# Editing a nanobody against a YqgQ family protein

The target is a YqgQ family protein from Savagea.

Target sequence: MYIKHELNEMYDVQQLLKQFNIFVYFGDQEADCILMQSELKDLFDSGMLEREDYIRAAAIVRQRLNLIKQEK

Starting nanobody, numbered sequentially along the chain: QVQLQESGGGLVQAGGSLRLSCAASGRTSGLRIMGWFRQAPGKEREFVTAIHLRVGITNYADSVKGRFTISRDNAKNTAYLQMNSLKPEDTAVYYCAGSEGAIGVDPDSMQYWGQGTQVTVSS

The two are predicted to dock like this:
């Protein structure tokens, strides 16, 4: 279904979502993270994304979102 | 596959309000994003606002923040644009747009477009 890549940073999560034709550029950093979380969960719940990759990708997005919220 | 039809445009005095509607018909179950773009004569089409239909998150161009509000009614497959405190520079053809795969505000990311509705704001 998808090509597995190392998941270390936000760029990697964006590339993962891109394999599912999901491109998140809503123009606001916080909104982008929230939408990425939602899309990742949908992929996992539908069985398209393996649990290991979901857990790691979701953690990356959550950490970025927490940093963005602290700067606001 | 998906048809978008705008309505609600017209002539209004500066400071006034208009509400635009965009009805989606056809195979709408895959739509993720609906939004509005506008094009004034001699200018490029520019982003106004968009809403993620499931999550409800919105984004607004800086030029319309605080004056325009996007909303949706998923039961009717319709997005609304409430435009308040209108200015002459808001004069443009307003286009509804939609996307099934791209969750973005770039015109190139949109898959479906309406025919446009004219909004004219007189001073």
């Amino acid at each position: 279904m998808y090509i597995k890549h190392e998941l270390n940073e936000m760029y990697d999560v964006q590339q993962l979502l891109k394999q599912f034709n999901i491109f998140v550029y809503f123009g606001d950093q916080e909104a982008d993270c929230i939408l990425m979380q939602s899309e990742l969960k949908d992929l996992f719940d539908s069985g398209m994304l393996e649990r290991e990759d979901y857990i790691r990708a979701a953690a990356i997005v959550r950490q970025r979102l927490n940093l963005i919220k602290q700067e606001k | 596959q998906v048809q978008l039809q705008e309505s609600g445009g017209g002539l209004v005095q500066a400071g006034g309000s208009l509400r635009l509607s965009c009805a989606a018909s056809g195979r709408t179950s895959g739509l993720r994003i609906m939004g509005w773009f506008r094009q004034a004569p001699g200018k490029e089409r520019e982003f106004v606002t968009a809403i993620h239909l499931r999550v409800g998150i919105t984004n607004y161009a800086d030029s319309v923040k605080g004056r325009f509000t996007i909303s949706r009614d998923n039961a009717k497959n319709t997005a609304y644009l409430q435009m308040n405190s209108l200015k002459p520079e808001d004069t443009a053809v307003y286009y509804c747009a939609g996307s099934e795969g791209a969750i973005g505000v770039d015109p190139d990311s949109m898959q479906y477009w309406g025919q446009g509705t004219q909004v004219t704001v007189s001073s």

All structures and binding changes here are computed predictions, and none is confirmed by measurement.

## Variant 1: V105K

The starting design is the first reference, and it has no reliable placement on the target, so its CDR3 residue Val105 has no contacts to assign. Changing this residue to lysine is flagged as a possible no-op for predicted affinity.

Lys105 only grazes the target loop at Tyr25, Phe26 and Gly27, which suggests that the long, charged side chain finds little to hold. The edit is dropped.

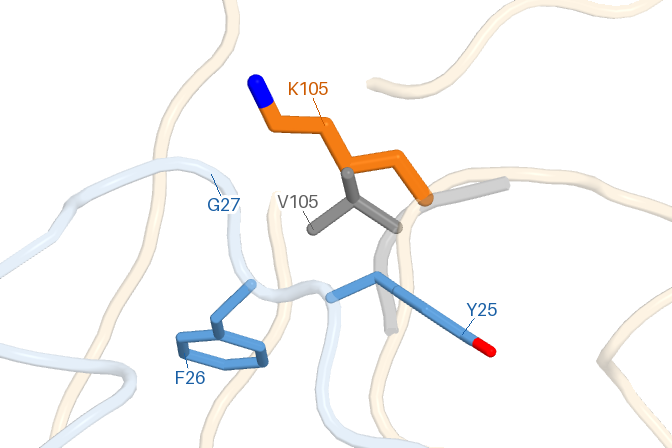
V105K beside target Tyr25, Phe26 and Gly27, with the old side chain in gray, the new one in orange and the target residues in blue. Throughout, dashed lines are the polar contacts of just the one model drawn; the text goes by what most predictions agree on, which may be fewer bonds.

## Variant 2: A50Y and I57M

In CDR2, Ala50 becomes tyrosine and Ile57 becomes methionine, again with no prior contacts to go by. For the binder in complex with the target, the pair is predicted to reduce affinity.

The placement remains uncertain, so contacts cannot explain the loss, and neither edit can be singled out. The starting design stays the reference.

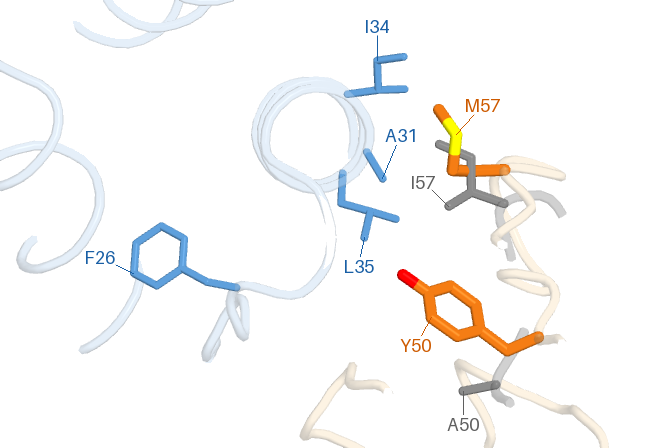
A50Y and I57M with target Phe26, Ala31, Ile34 and Leu35.

## Variant 3: G101T and A102Y

Two small CDR3 residues without established contacts, Gly101 and Ala102, become threonine and tyrosine. With this pair, the nanobody is expected to bind far more tightly than the reference.

Thr101 rests against target Asn21, and its backbone hydrogen-bonds to that of target Phe23. Tyr102 brushes target Phe23 and Tyr25. CDR3 now has a defined place along the target loop, although this variant cannot tell us which edit is responsible. Both enter the new reference.

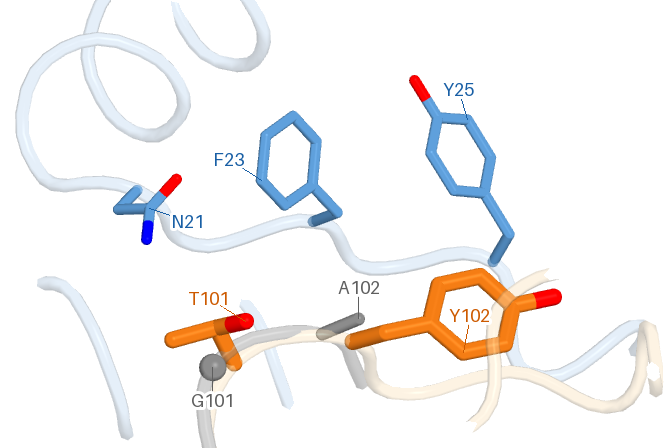
G101T and A102Y with target Asn21, Phe23 and Tyr25.

## Variant 4: T101G

Binder Thr101, which lies against target Asn21 and bonds to the backbone of Phe23, returns to glycine. The computed verdict is that this stabilizes binding.

Gly101 makes no persistent contact here, so the contacts do not explain the gain; perhaps glycine lets the loop bend more comfortably. This variant becomes the reference. It differs from the start only by A102Y, which therefore accounts for the improvement so far despite its light touch on the target.

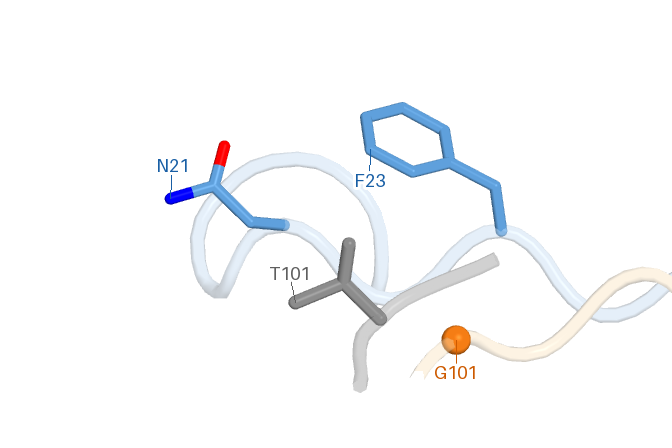
T101G with target Asn21 and Phe23.

## Variant 5: V105L

Binder Val105, now nestled against target Tyr25 and Phe26, becomes leucine. The prediction flags a possible affinity gain.

Leu105 packs against Phe26 alone, and binder Ile33 loses its close contact with that ring. The gain thus does not come from touching more residues, and leucine's longer reach may simply fit the ring better. V105L is carried forward.

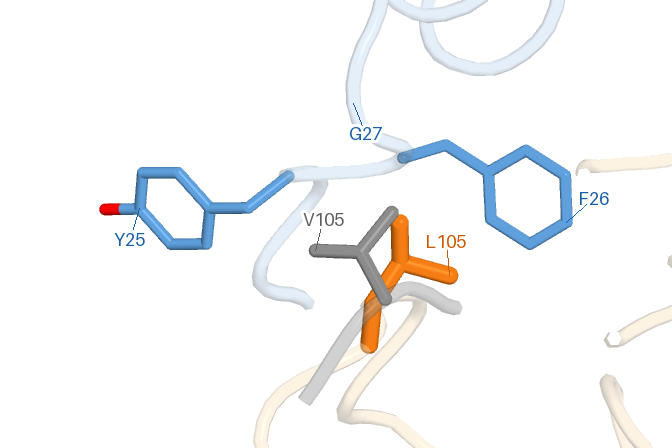
V105L with target Tyr25, Phe26 and Gly27.

## Variant 6: L105W

Binder Leu105, in contact with target Phe26, becomes tryptophan. In the modelled complex, this is a strongly affinity-reducing change.

The nanobody no longer has a dependable placement. Valine and leucine both fit here, so the broad, rigid indole is probably too bulky for the space beside Phe26. The reference keeps leucine.

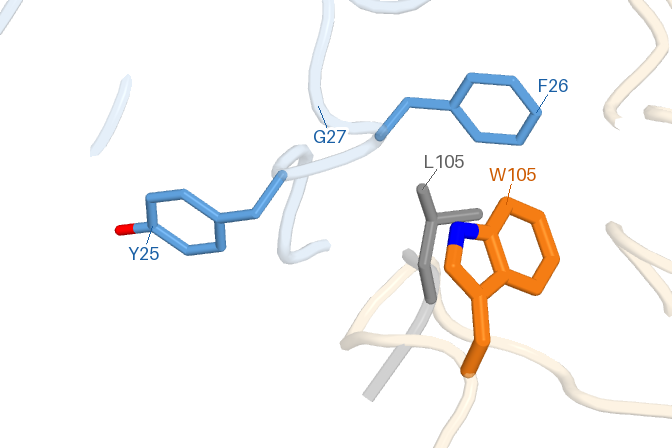
L105W with target Tyr25, Phe26 and Gly27.

## Variant 7: I57Y

Ile57 in CDR2 sits on a nonpolar patch formed by target Phe26 and the helix residues Ala31, Ile34 and Leu35. Taken alone, its replacement by tyrosine is expected to make binding far weaker than in the reference.

No clear binding mode emerges. A plausible reading is that the patch suits a compact aliphatic group and cannot accommodate a long ring with a polar tip. Ile57 stays.

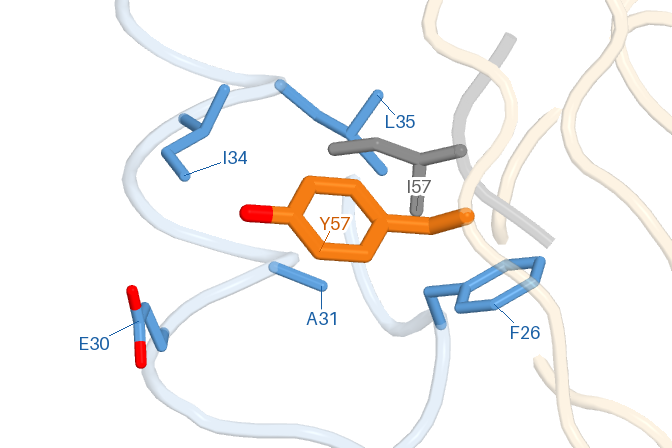
I57Y with target Phe26, Glu30, Ala31, Ile34 and Leu35.

## Variant 8: H52Y

His52 in CDR2, which leans on target Leu35, becomes tyrosine. The predicted verdict is strongly destabilizing for binding.

The complex is too uncertain to give new contacts. Tyrosine is longer than histidine and may not fit among the binder side chains that surround it in this reference. The edit is set aside.

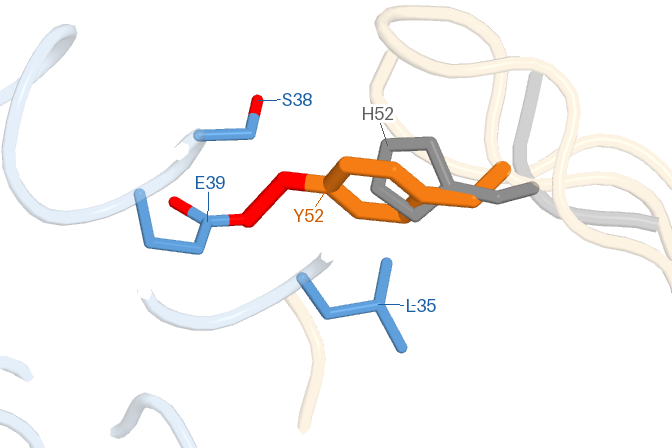
H52Y with target Leu35, Ser38 and Glu39.

## Variant 9: H52Y, R54K and G104I

H52Y is now joined by lysine at 54 and isoleucine at 104. In the reference, binder His52 contacts target Leu35, binder Arg54 hydrogen-bonds to target Ser38 and forms a salt bridge with Asp42, and binder Gly104 skims target Tyr25 and Phe26. The set is flagged for a large predicted affinity loss.

The nanobody has no settled position. Since H52Y alone fares similarly, we learn little about the other two edits. None is kept.

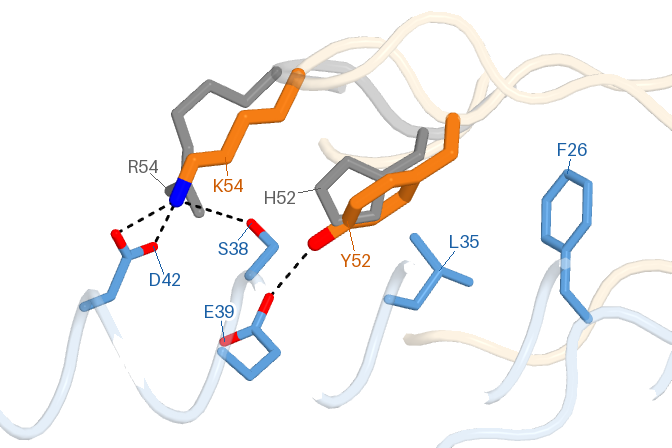
H52Y and R54K with target Phe26, Leu35, Ser38, Glu39 and Asp42.

## Variant 10: H52Y and P107E

Binder His52, against target Leu35, again becomes tyrosine, while CDR3 Pro107, which has no lasting target contact, becomes glutamate. For the complex, this combination is computed to reduce affinity sharply.

Again there is no trustworthy placement. Whatever extra flexibility or charge Glu107 brings, it does not appear to compensate for the tyrosine. The reference is unchanged.

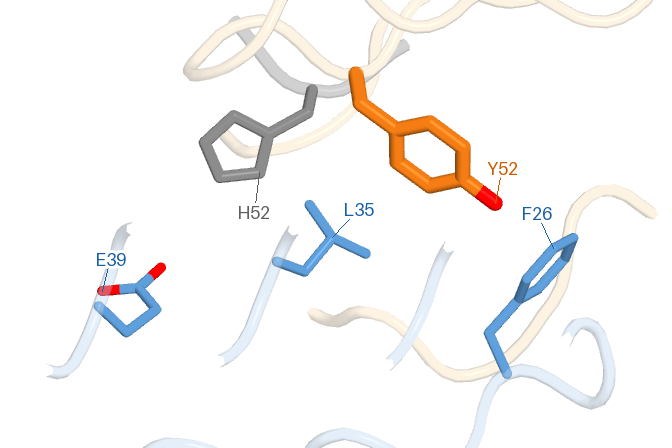
H52Y with target Phe26, Leu35 and Glu39.

## Variant 11: I33L, H52Y and V55L

Here H52Y comes with two leucines. One replaces Ile33 in CDR1, which only grazes target Phe26, and the other replaces Val55 in CDR2, which shares target Leu35 with binder His52. Taken together, these edits may well give tighter binding than the reference, according to the prediction.

Tyr52 lies along the target helix against Leu35, Ser38 and Glu39, hydrogen-bonding to Ser38 and Glu39. Leu33 packs against target Phe26, and Leu55 against target Ser38. Unedited residues gain too: binder Arg32 meets target Ile22, while binder Arg54 adds a salt bridge to target Glu39 and presses against Asp42.

The shift of residue 55 away from target Leu35 may make room for the tyrosine, but neither leucine is tested separately. An edit that is unfavorable alone can still belong to a favorable combination. All three enter the reference.

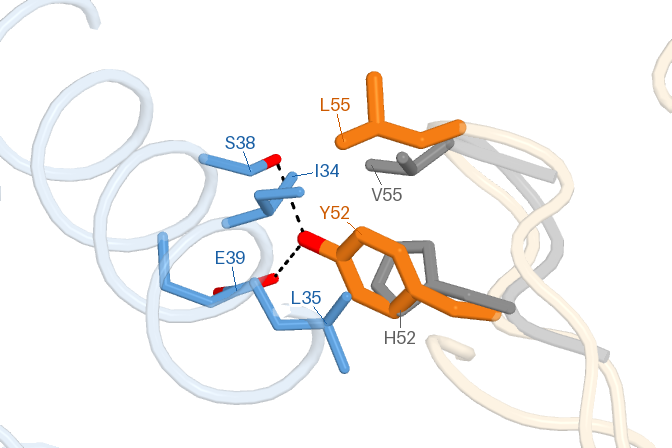
H52Y and V55L with target Ile34, Leu35, Ser38 and Glu39.

## Variant 12: Y52S, R54Y and Y102L

Binder Tyr52, spanning target Leu35, Ser38 and Glu39, becomes serine. Binder Arg54, bonded to target Ser38, Glu39 and Asp42, becomes tyrosine. Binder Tyr102, lightly touching target Asn21, Phe23 and Tyr25, becomes leucine. The computed verdict is a large destabilization of binding.

A defined interface is lost. Serine cannot cover the helix as a ring does, and tyrosine cannot form arginine's salt bridges. Either could explain the loss, but the three edits cannot be separated, and all are dropped.

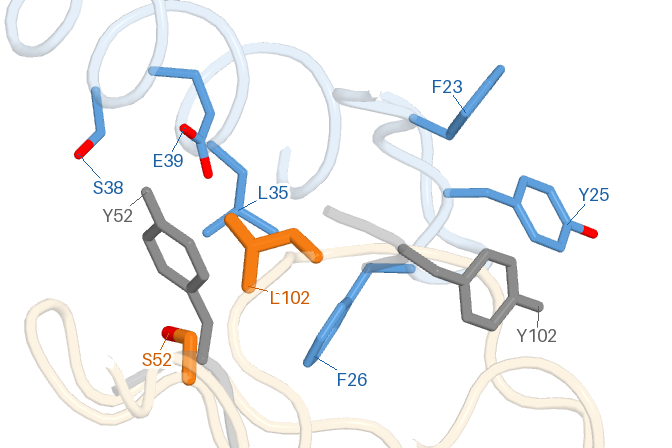
Y52S and Y102L with target Phe23, Tyr25, Phe26, Leu35, Ser38 and Glu39.

## Variant 13: I57K

Binder Ile57, now seated on target Phe26, Ile34 and Leu35, becomes lysine. The prediction flags a large affinity loss.

The nanobody cannot be placed with confidence. Burying a charged amine among nonpolar side chains strips away its water without supplying a partner, which is the likely cost here. The reference retains isoleucine.

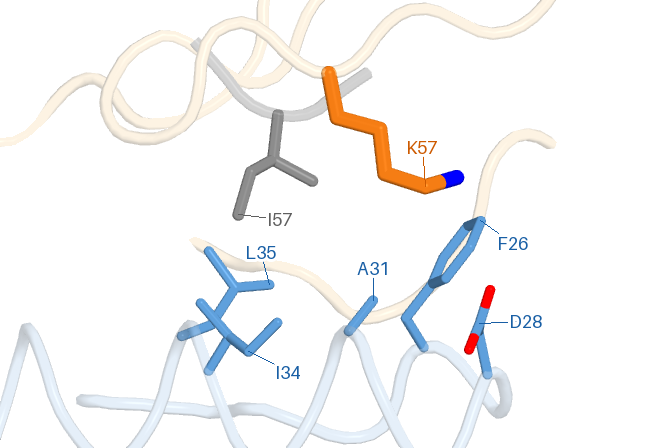
I57K with target Phe26, Asp28, Ala31, Ile34 and Leu35.

## Variant 14: R32P and L33H

In CDR1, Arg32 contacts target Ile22 and forms a salt bridge with Glu39, while its neighbor Leu33 rests on target Phe26. They become proline and histidine. For the binder on its target, this is predicted to be an affinity-reducing change.

His33 still meets Phe26, but Pro32 hardly reaches Glu39, and binder Ile103 loses its packing against target Leu35. The missing salt bridge is a plausible cause, though proline's stiffness or histidine's polarity could contribute. Neither edit is kept.

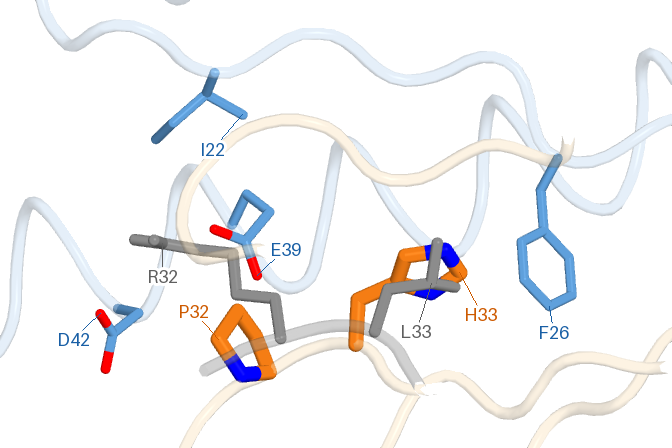
R32P and L33H with target Ile22, Phe26, Glu39 and Asp42.

## Variant 15: I57A

Binder Ile57, against target Phe26, Ile34 and Leu35, becomes alanine. With this edit alone, the nanobody is expected to bind far less tightly than the reference.

No reliable complex results, probably because a methyl group leaves the patch unfilled. Together with tyrosine and lysine, alanine suggests that this position needs both nonpolar character and a suitable size. Ile57 is retained.

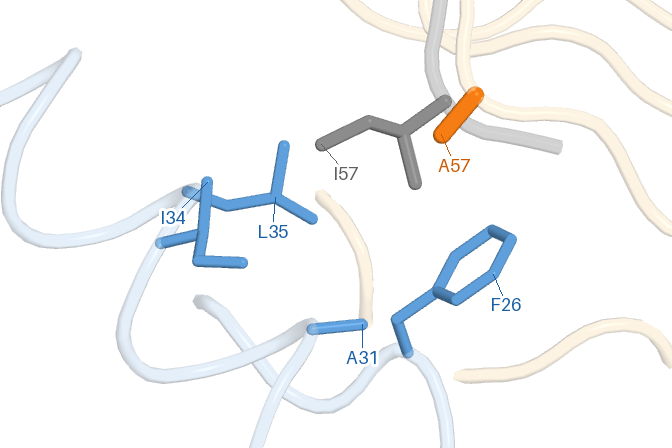
I57A with target Phe26, Ala31, Ile34 and Leu35.

## Variant 16: Y102R

Binder Tyr102, in glancing contact with target Asn21, Phe23 and Tyr25, becomes arginine. The modelled verdict is roughly neutral for binding.

Arg102 brushes target Asn21 and Phe23. Binder Ala50 loses its packing against target Phe26, as does binder Ile103 against target Leu35, at no evident net cost. Position 102 seems not to require an aromatic ring in this setting. With nothing gained, the reference keeps tyrosine.

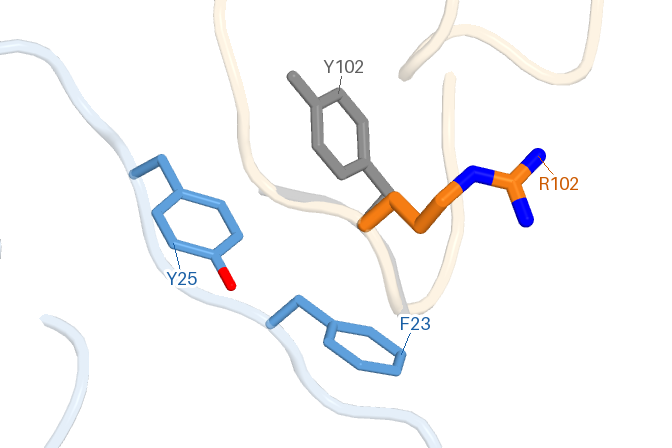
Y102R with target Phe23 and Tyr25.

## Variant 17: G101V

In the current reference, binder Gly101 makes a backbone hydrogen bond to the backbone of target Phe23. Replacing it with valine is flagged for a steep drop in predicted affinity.

The binding mode becomes uncertain. Threonine, also branched close to the backbone, allows a defined complex in variant 3 but likewise trails glycine. Both results suggest that a side chain here hampers the loop's shape or approach. Gly101 stays.

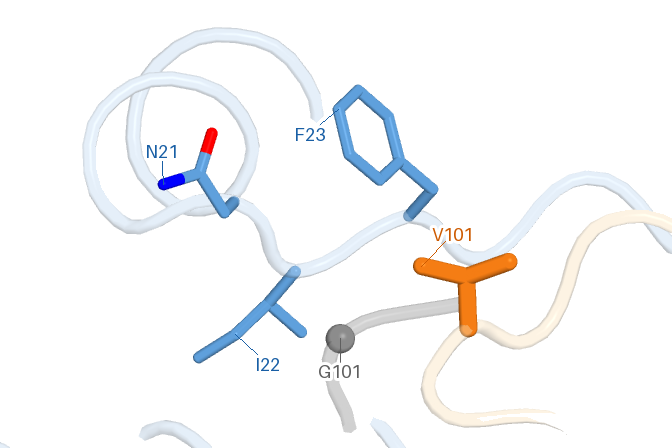
G101V with target Asn21, Ile22 and Phe23.

## Variant 18: Y52H, L55Y and G101M

Binder Tyr52, on target Leu35, Ser38 and Glu39, reverts to histidine. Binder Leu55, on target Ser38, becomes tyrosine, and binder Gly101, bonded to the backbone of target Phe23, becomes methionine. In the modelled complex, the combination greatly reduces affinity.

There is no dependable structure to inspect. Lost hydrogen bonds at 52, crowding at 55 and a side chain at 101 are all possible causes. The reference stands.

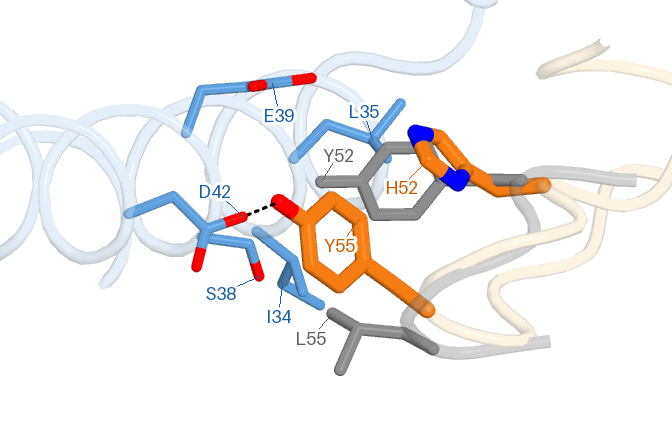
Y52H and L55Y with target Ile34, Leu35, Ser38, Glu39 and Asp42.

## Variant 19: Y102V

Binder Tyr102, which skims target Asn21, Phe23 and Tyr25, becomes valine. Taken alone, this edit is predicted to leave binding about as tight as in the reference.

Val102 packs against target Phe23, yet the closer contact brings no clear benefit. Tyrosine, arginine and valine fare alike, suggesting a tolerant position, and the contacts leave tyrosine's earlier advantage over alanine unexplained. The edit is not adopted.

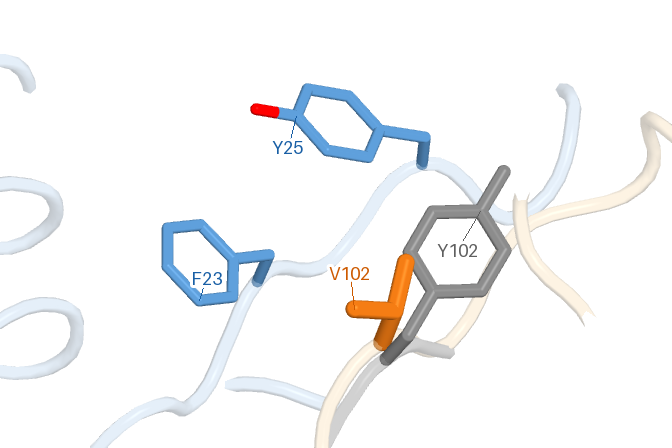
Y102V with target Phe23 and Tyr25.

## The resulting design

The best design overall is variant 11, which carries I33L, H52Y, V55L, A102Y and V105L. Its interface is modelled with confidence, and it is predicted to bind far better than the start.

Final sequence: QVQLQESGGGLVQAGGSLRLSCAASGRTSGLRLMGWFRQAPGKEREFVTAIYLRLGITNYADSVKGRFTISRDNAKNTAYLQMNSLKPEDTAVYYCAGSEGYIGLDPDSMQYWGQGTQVTVSS

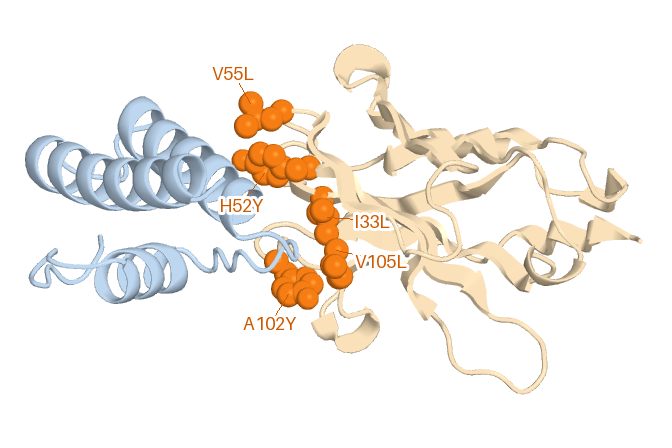
The whole final complex, with the target in pale blue, the binder in pale orange and the side chains that differ from the start as orange spheres.

## What this target wants from a binder

The predictions favor medium-sized aliphatic side chains around target Phe26. Binder Leu33, Ile57 and Leu105 gather on this ring, joined by Ala50 and by Asn59, which also hydrogen-bonds to the Phe26 backbone. Ile57 extends the nonpolar contact to target Ile34 and Leu35.

Along the target helix, they favor hydrogen bonding and positive charge. Binder Tyr52 bonds to target Ser38 and Glu39, but is favored only in the company of binder Leu33 and Leu55. Binder Arg32 pairs with target Glu39, and binder Arg54 with both Glu39 and Asp42.

At the target loop, they favor backbone pairing. Binder Gly101 bonds to target Phe23, and binder Ile103 bonds to target Phe23 and Tyr25 while packing against Val24, Leu35 and Glu39. At binder position 102, tyrosine is preferred to alanine, and arginine or valine serves about as well in the final setting.

The predictions argue against tryptophan at 105, tyrosine, lysine or alanine at 57, and branched side chains at 101. Combinations that remove Arg32 or Arg54 also fare worse, although neither removal is tested alone. Above all, they favor a close fit around target Phe26, with the binder residues facing the helix chosen as a set.